Biochemist: The target is an acetyltransferase from Xanthomonas campestris pv. translucens, possibly just one domain of it, and the binder is an antibody Fv.

Target: MVGAGAIIGAHCDIAYNAWIGTAAVLEHGAKIGASAWIDAGVFVGAQAVIGSHATLGRRVDIAAGVRVGKRCTVDVRGCYRSDIAVGTHHLATLRTPVVIIDG

Starting design: VH: EVQLQQSGADLVKPGASVKLSCTASGFSLTDLIIHWVKQRPEQGLEWIGRIQPIIGRIKYDPKFQGKATITTDTSSNTAYLQLSSLTSEDTAVYYCASYTVKNNPITTYWGQGTSVTVSS VL: DIQMTQSPASLSASVGETVTITCRASGNLYNVLAWYQQKQGKSPQLLVYSASNLADGVPSRFSGSGSGTQYSLKINSLQPEDFGSYYCQHYSFRAWTFGGGTKLEIK

In silico complex, binder last:
């Protein structure tokens, strides 16, 4: 389902049962896996890939080309510029330096 | 069909402020991202910033931080660009613009432009 | 934070010729690249989006190409109505960046 004010770019691929939150932005060419949950205000960058059953918390920002693995939970607000391995929870604050850009 | 209608030309004095408007029709402003673009006489296009009105999410080009203020009034379906401390460098045509995606392709919408002239 | 370099800055060509305008970006655009035509006194008009897709109503003599950091607009068999200014644009929903523009003059 697609929430109010969500913006979906050209050539996006949104798979079965995905949830797109209010005011979320999917940049051109973004791919959203089956049953993924994209919470309110999330930015998914150009040609980024969100794995099946992944959950992106409110206002999470996924940079262009980044791949988020299946069944990840990314619920810490920030800009994620590196790929996130399958099944990861809260990866951005634990393993990879994350540049948080307020914007 | 979506249309962005901009306010009329302004002649203003140095040091003053001006507030330009951009009214959408055919779409709710809350379904858009509104961008503002500056074009000086005989010069290229410069991006000023944009707003996502539904959540008030704003970004400015660093060159316009402090010069430009972008706001919206969703009840009137109107976006605004305020320019402060005007100088001759601010003499330009200002556009509001947006784009949407409907069934691939994208559709662009540009206002007609508002001419601002700063002279003493 | 993408920088865009467009060349040439001006170009003079005859009707019937083929011209190419280029745009180089400081980082990968992932084909989120548009080309615009602007006639004097008018708002910019979209020609190409997604690097190579023609916008509705644009003649097939226009074509866009490129990927990554380098993109081109080609105009085959130039017509009198093609003169004006041309701009490349990275059109992310986050922010826009325009190339410096190319003024195309006939003859």
């Amino acid at each position: 389902m697609v929430g109010a004010g969500a913006i979906i770019g050209a050539h996006c691929d949104i798979a079965y049962n995905a949830w797109i939150g209010t005011a979320a932005v999917l940049e051109h060419g973004a791919k959203i896996g089956a049953s993924a949950w994209i919470d309110a205000g999330v930015f998914v960058g150009a040609q980024a890939v969100i794995g099946s059953h992944a959950t992106l918390g409110r206002r999470v920002d996924i940079a262009a080309g980044v791949r988020v693995g299946k069944r990840c939970t990314v619920d810490v607000r920030g800009c994620y510029r590196s790929d996130i391995a399958v099944g990861t929870h809260h990866l951005a604050t634990l393993r990879t330096p994350v540049v948080i850009i307020d914007g | 069909e979506v249309q962005l209608q901009q306010s009329g030309a302004d002649l203003v004095k140095p040091g003053a402020s001006v507030k330009l408007s951009c009214t959408a029709s055919g779409f709710s402003l809350t379904d858009l991202i509104i961008h503002w673009v500056k074009q000086r006489p005989e010069q290229g296009l410069e991006w000023i910033g944009r707003i996502q009105p539904i959540i008030g999410r704003i970004k400015y080009d660093p060159k316009f931080q402090g010069k430009a203020t972008i706001t919206t009034d969703t009840s009137s379906n109107t976006a605004y660009l305020q320019l402060s401390s005007l100088t001759s460098e601010d003499t330009a045509v200002y556009y509001c613009a947006s784009y949407t995606v409907k069934n691939n392709p994208i559709t662009t919408y540009w206002g007609q432009g508002t001419s601002v002239t700063v002279s003493s | 934070d993408i920088q865009m370099t467009q060349s040439p800055a001006s170009l003079s060509a005859s009707v019937g010729e083929t011209v190419t305008i280029t745009c180089r970006a400081s980082g990968n655009l992932y084909n989120v690249l548009a080309w615009y035509q602007q006639k004097q006194g008018k708002s910019p008009q979209l020609l190409v989006y997604s690097a190579s897709n023609l916008a509705d109503g644009v003649p097939s003599r226009f074509s866009g190409s490129g990927s990554g950091t380098q993109y081109s607009l080609k105009i085959n068999s130039l017509q009198p109505e093609d003169f004006g200014s041309y701009y490349c644009q990275h059109y992310s929903f986050r922010a826009w960046t325009f190339g410096g523009g190319t003024k195309l003059e006939i003859k």

What is the site like?

Structural biologist: It is a patch of loops, rich in glycine and alanine, with hydrophobic side chains, histidines and charged residues among them. Every structure and binding outcome here comes from a prediction model, not from measurement. H: and L: mark the binder's heavy and light chains, target residues have no prefix, and numbering is sequential along each chain. Each step is compared with the baseline, the best design so far.

Biochemist: What comes of H:arginine 57 to asparagine with L:serine 92 to arginine?

Structural biologist: The pair is computed to be unfavorable. In the baseline, H:Arg57 hydrogen-bonds to the backbones of Ala23 and Gly41 and rests against Phe43, while L:Ser92 hydrogen-bonds to Glu27. Asparagine may be too short to replace arginine, but the edited binder cannot be placed reliably, so its contacts are unknown.

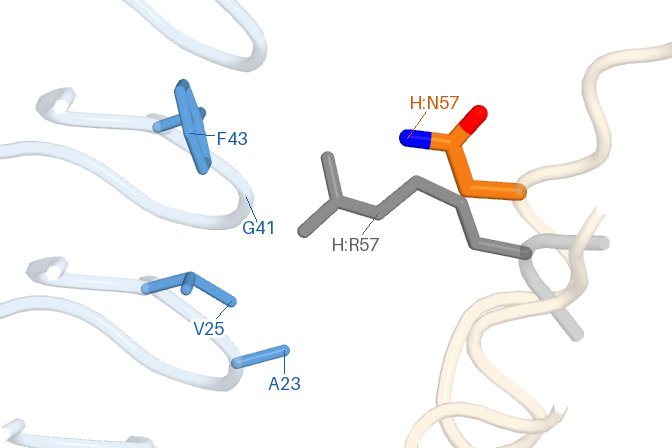
H:arginine 57 to asparagine, with the old side chain gray, the new one orange, and target Ala23, Val25, Gly41 and Phe43 blue. Dashes in these pictures mark polar contacts in a single prediction; the discussion ignores those that don't recur across predictions.

Biochemist: And L:arginine 94 to methionine?

Structural biologist: That is computed to be neutral, so the baseline stays. Salt bridges to Glu27 and Asp61 and a hydrogen bond to the Ile62 backbone disappear, and H:Arg57 leaves Phe43. Methionine keeps this position's Phe43 contact and adds Val25, so hydrophobic packing may compensate.

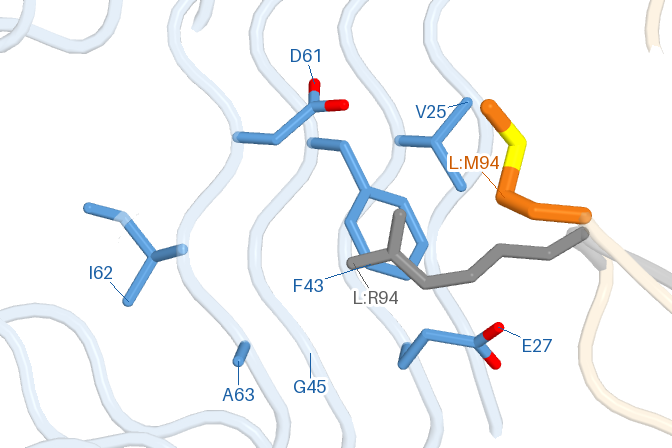
L:arginine 94 to methionine, with target Val25, Glu27, Phe43 and Asp61.

Biochemist: What about H:isoleucine 106 to leucine?

Structural biologist: Essentially no change is computed. Isoleucine grazes Ala10 and His28, and leucine only His28, suggesting little is at stake. L:Arg94 also loses its Glu27 salt bridge. The edit is not kept.

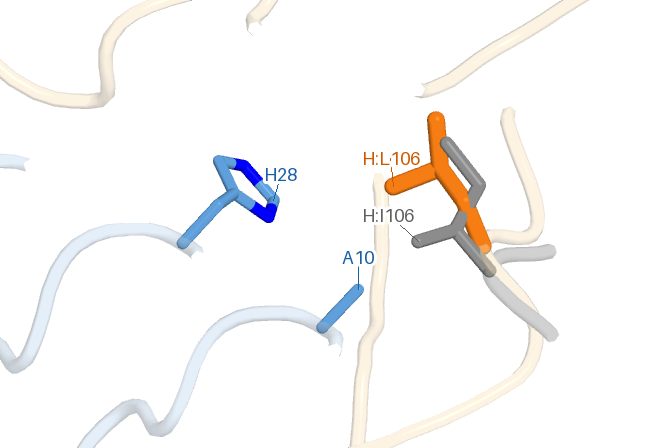
H:isoleucine 106 to leucine, beside target Ala10 and His28.

Biochemist: How do H:leucine 32 to isoleucine, H:isoleucine 33 to leucine, H:arginine 50 to proline and H:isoleucine 55 to threonine fare together?

Structural biologist: They are computed to be strongly unfavorable, leaving no trustworthy model of the complex. Beforehand, H:Ile33 packs against Ile7 and H:Ile55 against Ala23, while H:Leu32 skims Ile7 and H:Arg50 skims Phe43. Proline could distort the backbone and threonine reduces hydrophobic surface, but neither effect is isolated.

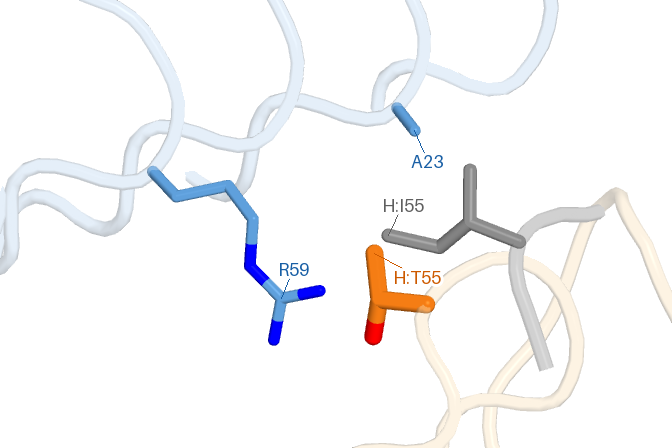
H:isoleucine 55 to threonine, with target Ala23 and Arg59.

Biochemist: Take H:isoleucine 54 to leucine, H:isoleucine 55 to valine, L:tyrosine 91 to glutamine and L:serine 92 to lysine.

Structural biologist: This step is also computed to be strongly unfavorable, and the binder's position becomes uncertain. The original isoleucines together cover Ala4 and Ala23, L:Tyr91 meets His28, and L:Ser92 bonds to Glu27. Disturbing both chains' contacts at once may be too much.

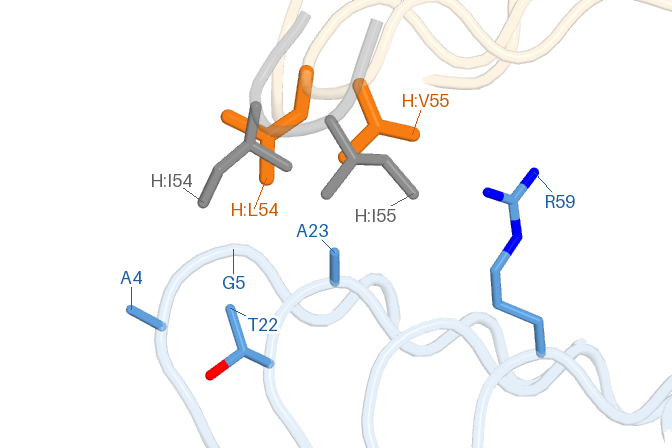
H:isoleucine 54 to leucine and H:isoleucine 55 to valine, near target Ala4, Gly5, Thr22 and Ala23.

Biochemist: What of H:tyrosine 99 to histidine plus L:serine 50 to histidine?

Structural biologist: Together they are computed to be unfavorable. H:His99 loses tyrosine's light touch on His28, and L:His50 packs against His11 where serine makes a hydrogen bond. Ala10 passes from H:Val101 to H:Ile106. These exchanges do not clearly explain the result.

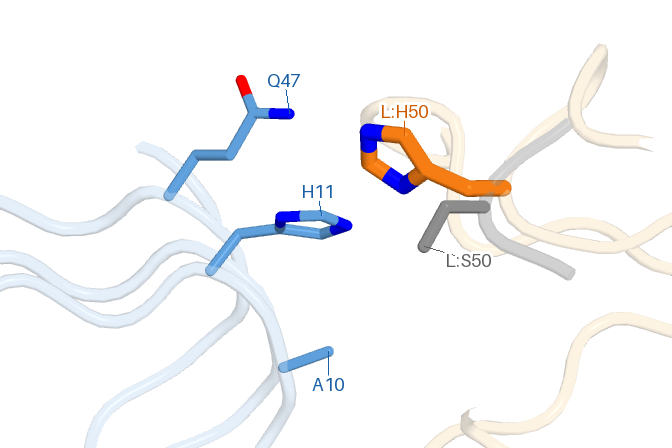
L:serine 50 to histidine, with target Ala10, His11 and Gln47.

Biochemist: And H:isoleucine 55 to leucine with L:phenylalanine 93 to tyrosine?

Structural biologist: The computed effect is unfavorable. Leucine still meets Ala23, though H:Arg57 loses its hydrogen bond there. L:Tyr93 retains Ile7, Val25 and Glu27 but gives up Gly9 and His28. Its hydroxyl may fit this largely nonpolar patch poorly, although either edit could be responsible.

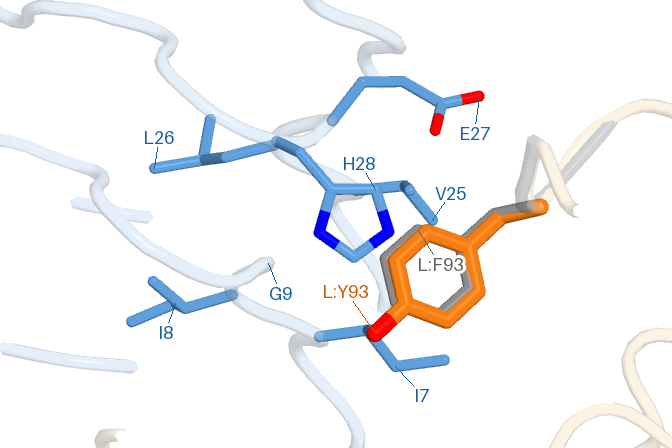
L:phenylalanine 93 to tyrosine, among target Ile7, Gly9, Val25, Glu27 and His28.

Biochemist: What does H:asparagine 104 to glycine do?

Structural biologist: It is computed to be neutral and is not adopted. A hydrogen bond to the His11 backbone gives way to a faint contact with Ala10, and L:Arg94 loses its links to Glu27 and Ile62. Those interactions appear dispensable here.

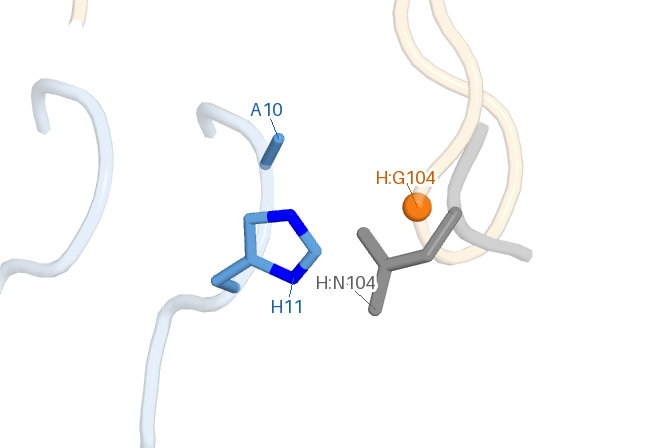
H:asparagine 104 to glycine, beside target Ala10 and His11.

Biochemist: How about H:tyrosine 99 to asparagine and L:serine 92 to glycine?

Structural biologist: That combination is computed to be unfavorable. H:Asn99 no longer brushes His28, and glycine, lacking a hydroxyl, loses the Glu27 hydrogen bond. H:Val101 also comes off Gly9 and Ala10, and L:Tyr91 off His28, suggesting a wider loosening of the loops.

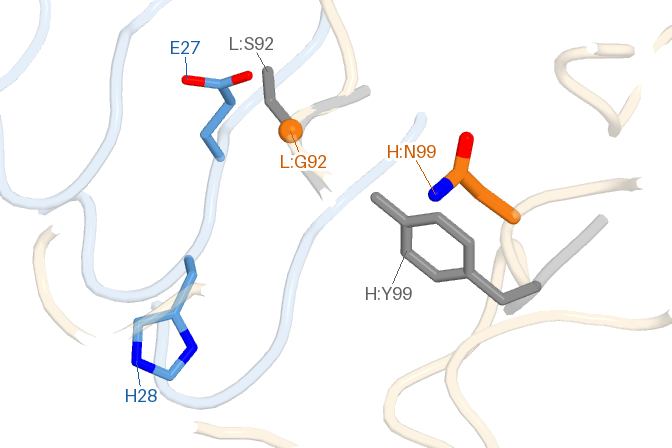
L:serine 92 to glycine and H:tyrosine 99 to asparagine, with target Glu27 and His28.

Biochemist: And H:asparagine 104 to tyrosine?

Structural biologist: The computed result is neutral, leaving the baseline unchanged. Tyrosine only grazes His11, without the bond to its backbone, and H:Val101 loses Ala10. This position seems to tolerate very different sizes.

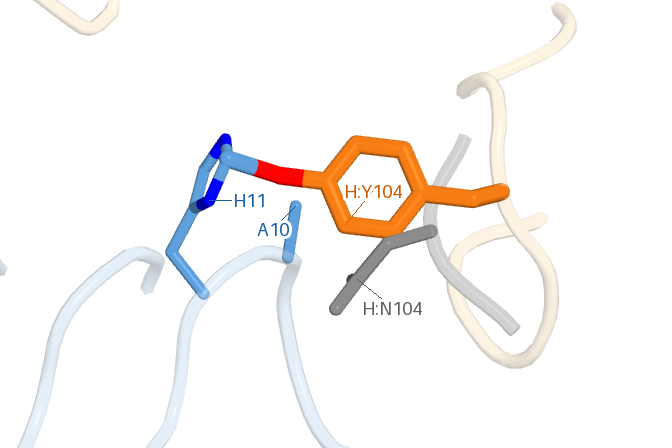
H:asparagine 104 to tyrosine, beside target Ala10 and His11.

Biochemist: What happens with H:isoleucine 54 to leucine and H:tyrosine 99 to asparagine?

Structural biologist: They are computed to be strongly unfavorable. The original residues lie against Ala4 and Ala23 and at the edge of His28, respectively, but no dependable arrangement emerges for their replacements. Both edits appear in earlier unfavorable steps, never alone, so the blame cannot be divided.

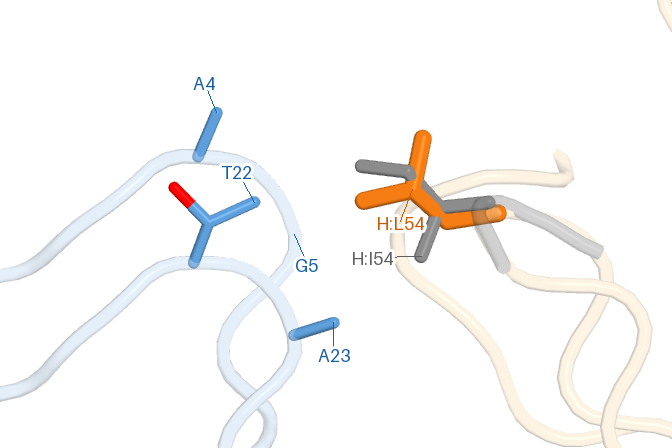
H:isoleucine 54 to leucine, near target Ala4, Gly5, Thr22 and Ala23.

Biochemist: Consider H:aspartate 31 to tyrosine with H:glutamine 52 to valine.

Structural biologist: This too is computed to be strongly unfavorable, with the complex left uncertain. H:Asp31 only skims Gly5 and Ile7, whereas H:Gln52 hydrogen-bonds to the Ala23 backbone. Valine's side chain cannot make that bond, a plausible cost, though tyrosine's bulk could also matter.

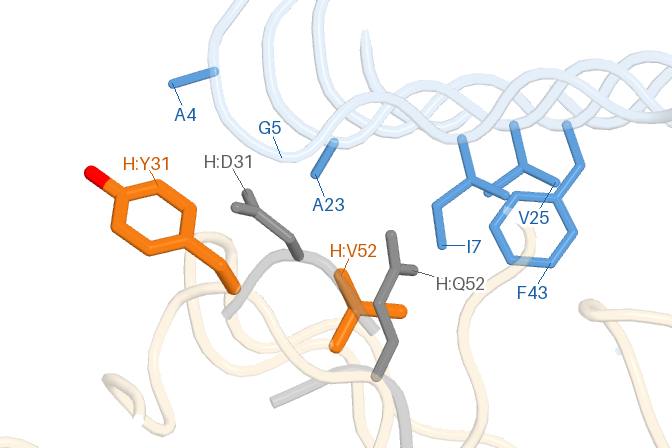
H:glutamine 52 to valine and H:aspartate 31 to tyrosine, with target Gly5, Ile7 and Ala23.

Biochemist: What about H:isoleucine 54 to methionine and H:proline 105 to lysine?

Structural biologist: The pair is computed to be favorable and becomes the baseline. Methionine keeps Ala4 and Ala23 and adds Gly5, perhaps because a flexible, unbranched chain settles well over small residues. H:Gln52 gains Ile7 and H:Asn104 a further hydrogen bond to His11, while L:Arg94 loses its Glu27 and Ile62 links. Neither H:Pro105 nor H:Lys105 steadily contacts the target, but that edit could help through loop shape.

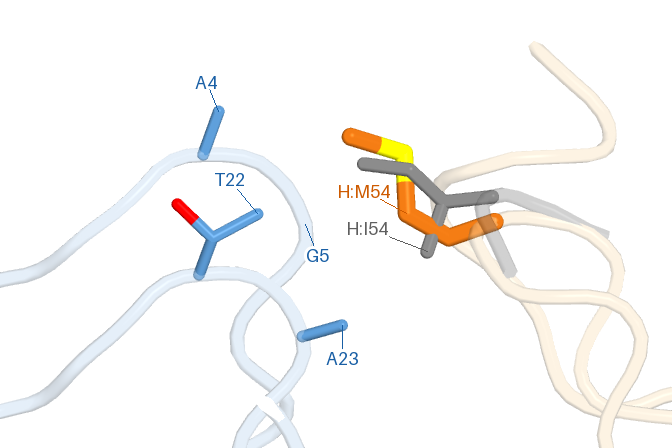
H:isoleucine 54 to methionine, near target Ala4, Gly5, Thr22 and Ala23.

Biochemist: And H:lysine 59 to histidine, H:asparagine 104 to threonine, H:isoleucine 106 to methionine and L:tyrosine 30 to serine?

Structural biologist: The set is computed to be strongly unfavorable and is dropped, its new contacts unresolved. In the current baseline, H:Lys59 forms a salt bridge with Asp102, H:Asn104 bonds to His11, and H:Ile106 grazes Ala10 and His28. L:Tyr30 spreads over Ala46, Gln47, Ala64 and Gly65. Losing that ring or the salt bridge may be costly.

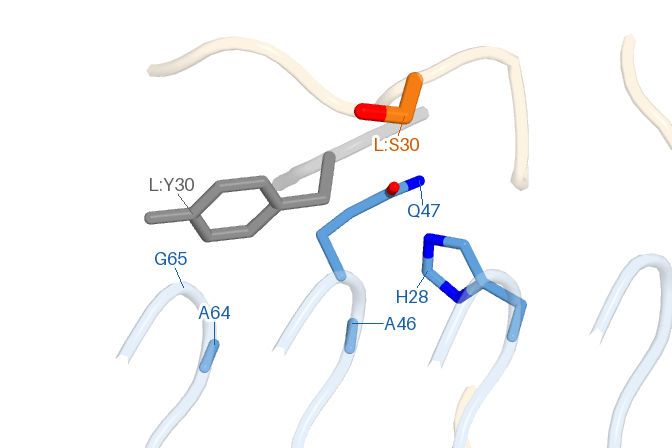
L:tyrosine 30 to serine, with target Ala46, Gln47, Ala64 and Gly65.

Biochemist: How does L:tyrosine 91 to histidine fare?

Structural biologist: On its own it is computed to be favorable, and it is carried forward. Histidine preserves the packing against His28 and adds a hydrogen bond to it, so a smaller ring with polar nitrogens may suit this spot. Elsewhere, L:Arg94 regains the Ile62 backbone and H:Asn104 loses its extra His11 bond.

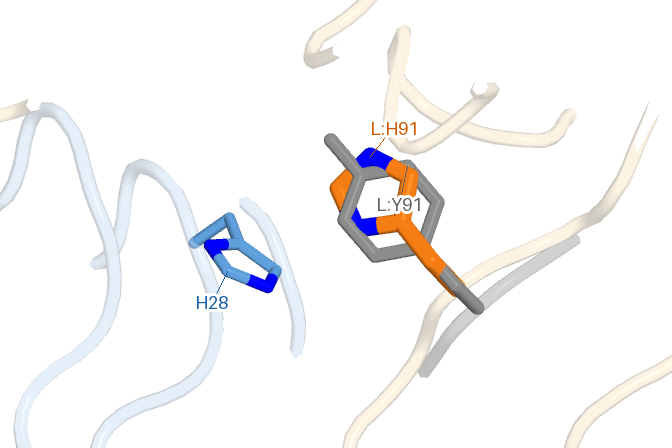
L:tyrosine 91 to histidine, beside target His28.

Biochemist: What comes of H:aspartate 31 to asparagine, H:glycine 56 to aspartate, H:tyrosine 99 to aspartate and L:serine 50 to leucine?

Structural biologist: The step is computed to be favorable, and all four edits are kept. L:Leu50 trades serine's His11 hydrogen bond for packing against His11 and His28, and H:Ile106 settles onto His28. H:Asp99 gives up the packing and hydrogen bond that tyrosine makes with His28 in this baseline. L:His91 loses the same interactions, and L:Tyr30 leaves Ala46. H:Asn31 still skims Gly5 and Ile7, and H:Asp56, like glycine, makes no lasting contact. Nonpolar cover on the histidines may outweigh the losses, but no edit is isolated.

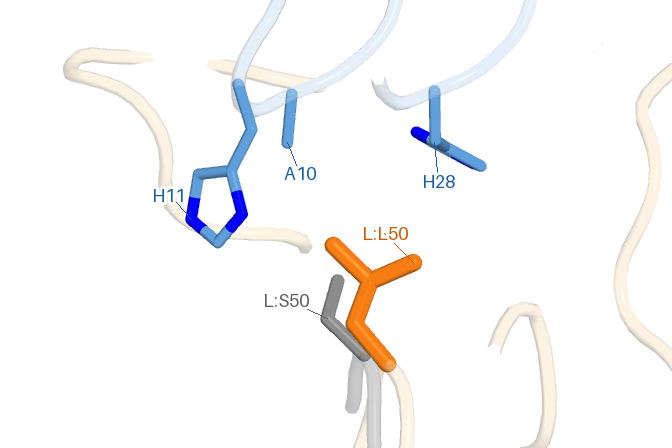
L:serine 50 to leucine, with target Ala10, His11 and His28.

Biochemist: Which design is best overall?

Structural biologist: This one, which combines those four edits with H:Met54, H:Lys105 and L:His91. It is computed to be far more favorable than the start, with a confidently predicted interface.

Final design: VH: EVQLQQSGADLVKPGASVKLSCTASGFSLTNLIIHWVKQRPEQGLEWIGRIQPMIDRIKYDPKFQGKATITTDTSSNTAYLQLSSLTSEDTAVYYCASDTVKNNKITTYWGQGTSVTVSS VL: DIQMTQSPASLSASVGETVTITCRASGNLYNVLAWYQQKQGKSPQLLVYLASNLADGVPSRFSGSGSGTQYSLKINSLQPEDFGSYYCQHHSFRAWTFGGGTKLEIK

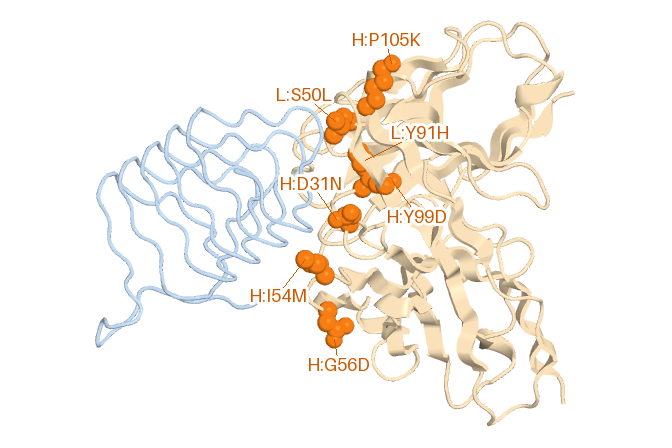
The final complex, with the target pale blue, the binder pale orange and side chains differing from the start as orange spheres.

Biochemist: So what does this target want from a binder?

Structural biologist: The predictions favor hydrophobic cover across its loops: H:Met54 and H:Ile55 around Ala23, H:Ile33 on Ile7, H:Val101 on Gly9 and Ala10, and L:Leu50, L:Val32 and H:Ile106 around His28. Aromatic rings span broader patches, with L:Phe93 reaching Ile7, Val25 and Phe43, and L:Tyr30 covering Gln47, Ala64 and Gly65. Polar side chains complete the interface, with H:Gln52 and H:Arg57 bonding to target backbone and the small L:Ser92 to Glu27. Histidine is favored over L:Tyr91, although its His28 bond does not persist. L:Arg94, H:Asn104 and H:Ile106 tolerate the single edits tried.

With the caution that the evidence comes from combined edits, the predictions argue against replacing H:Gln52, H:Ile55, H:Arg57 or L:Ser92, shrinking L:Tyr30, adding a hydroxyl to L:Phe93, or introducing H:Leu54 or H:Pro50.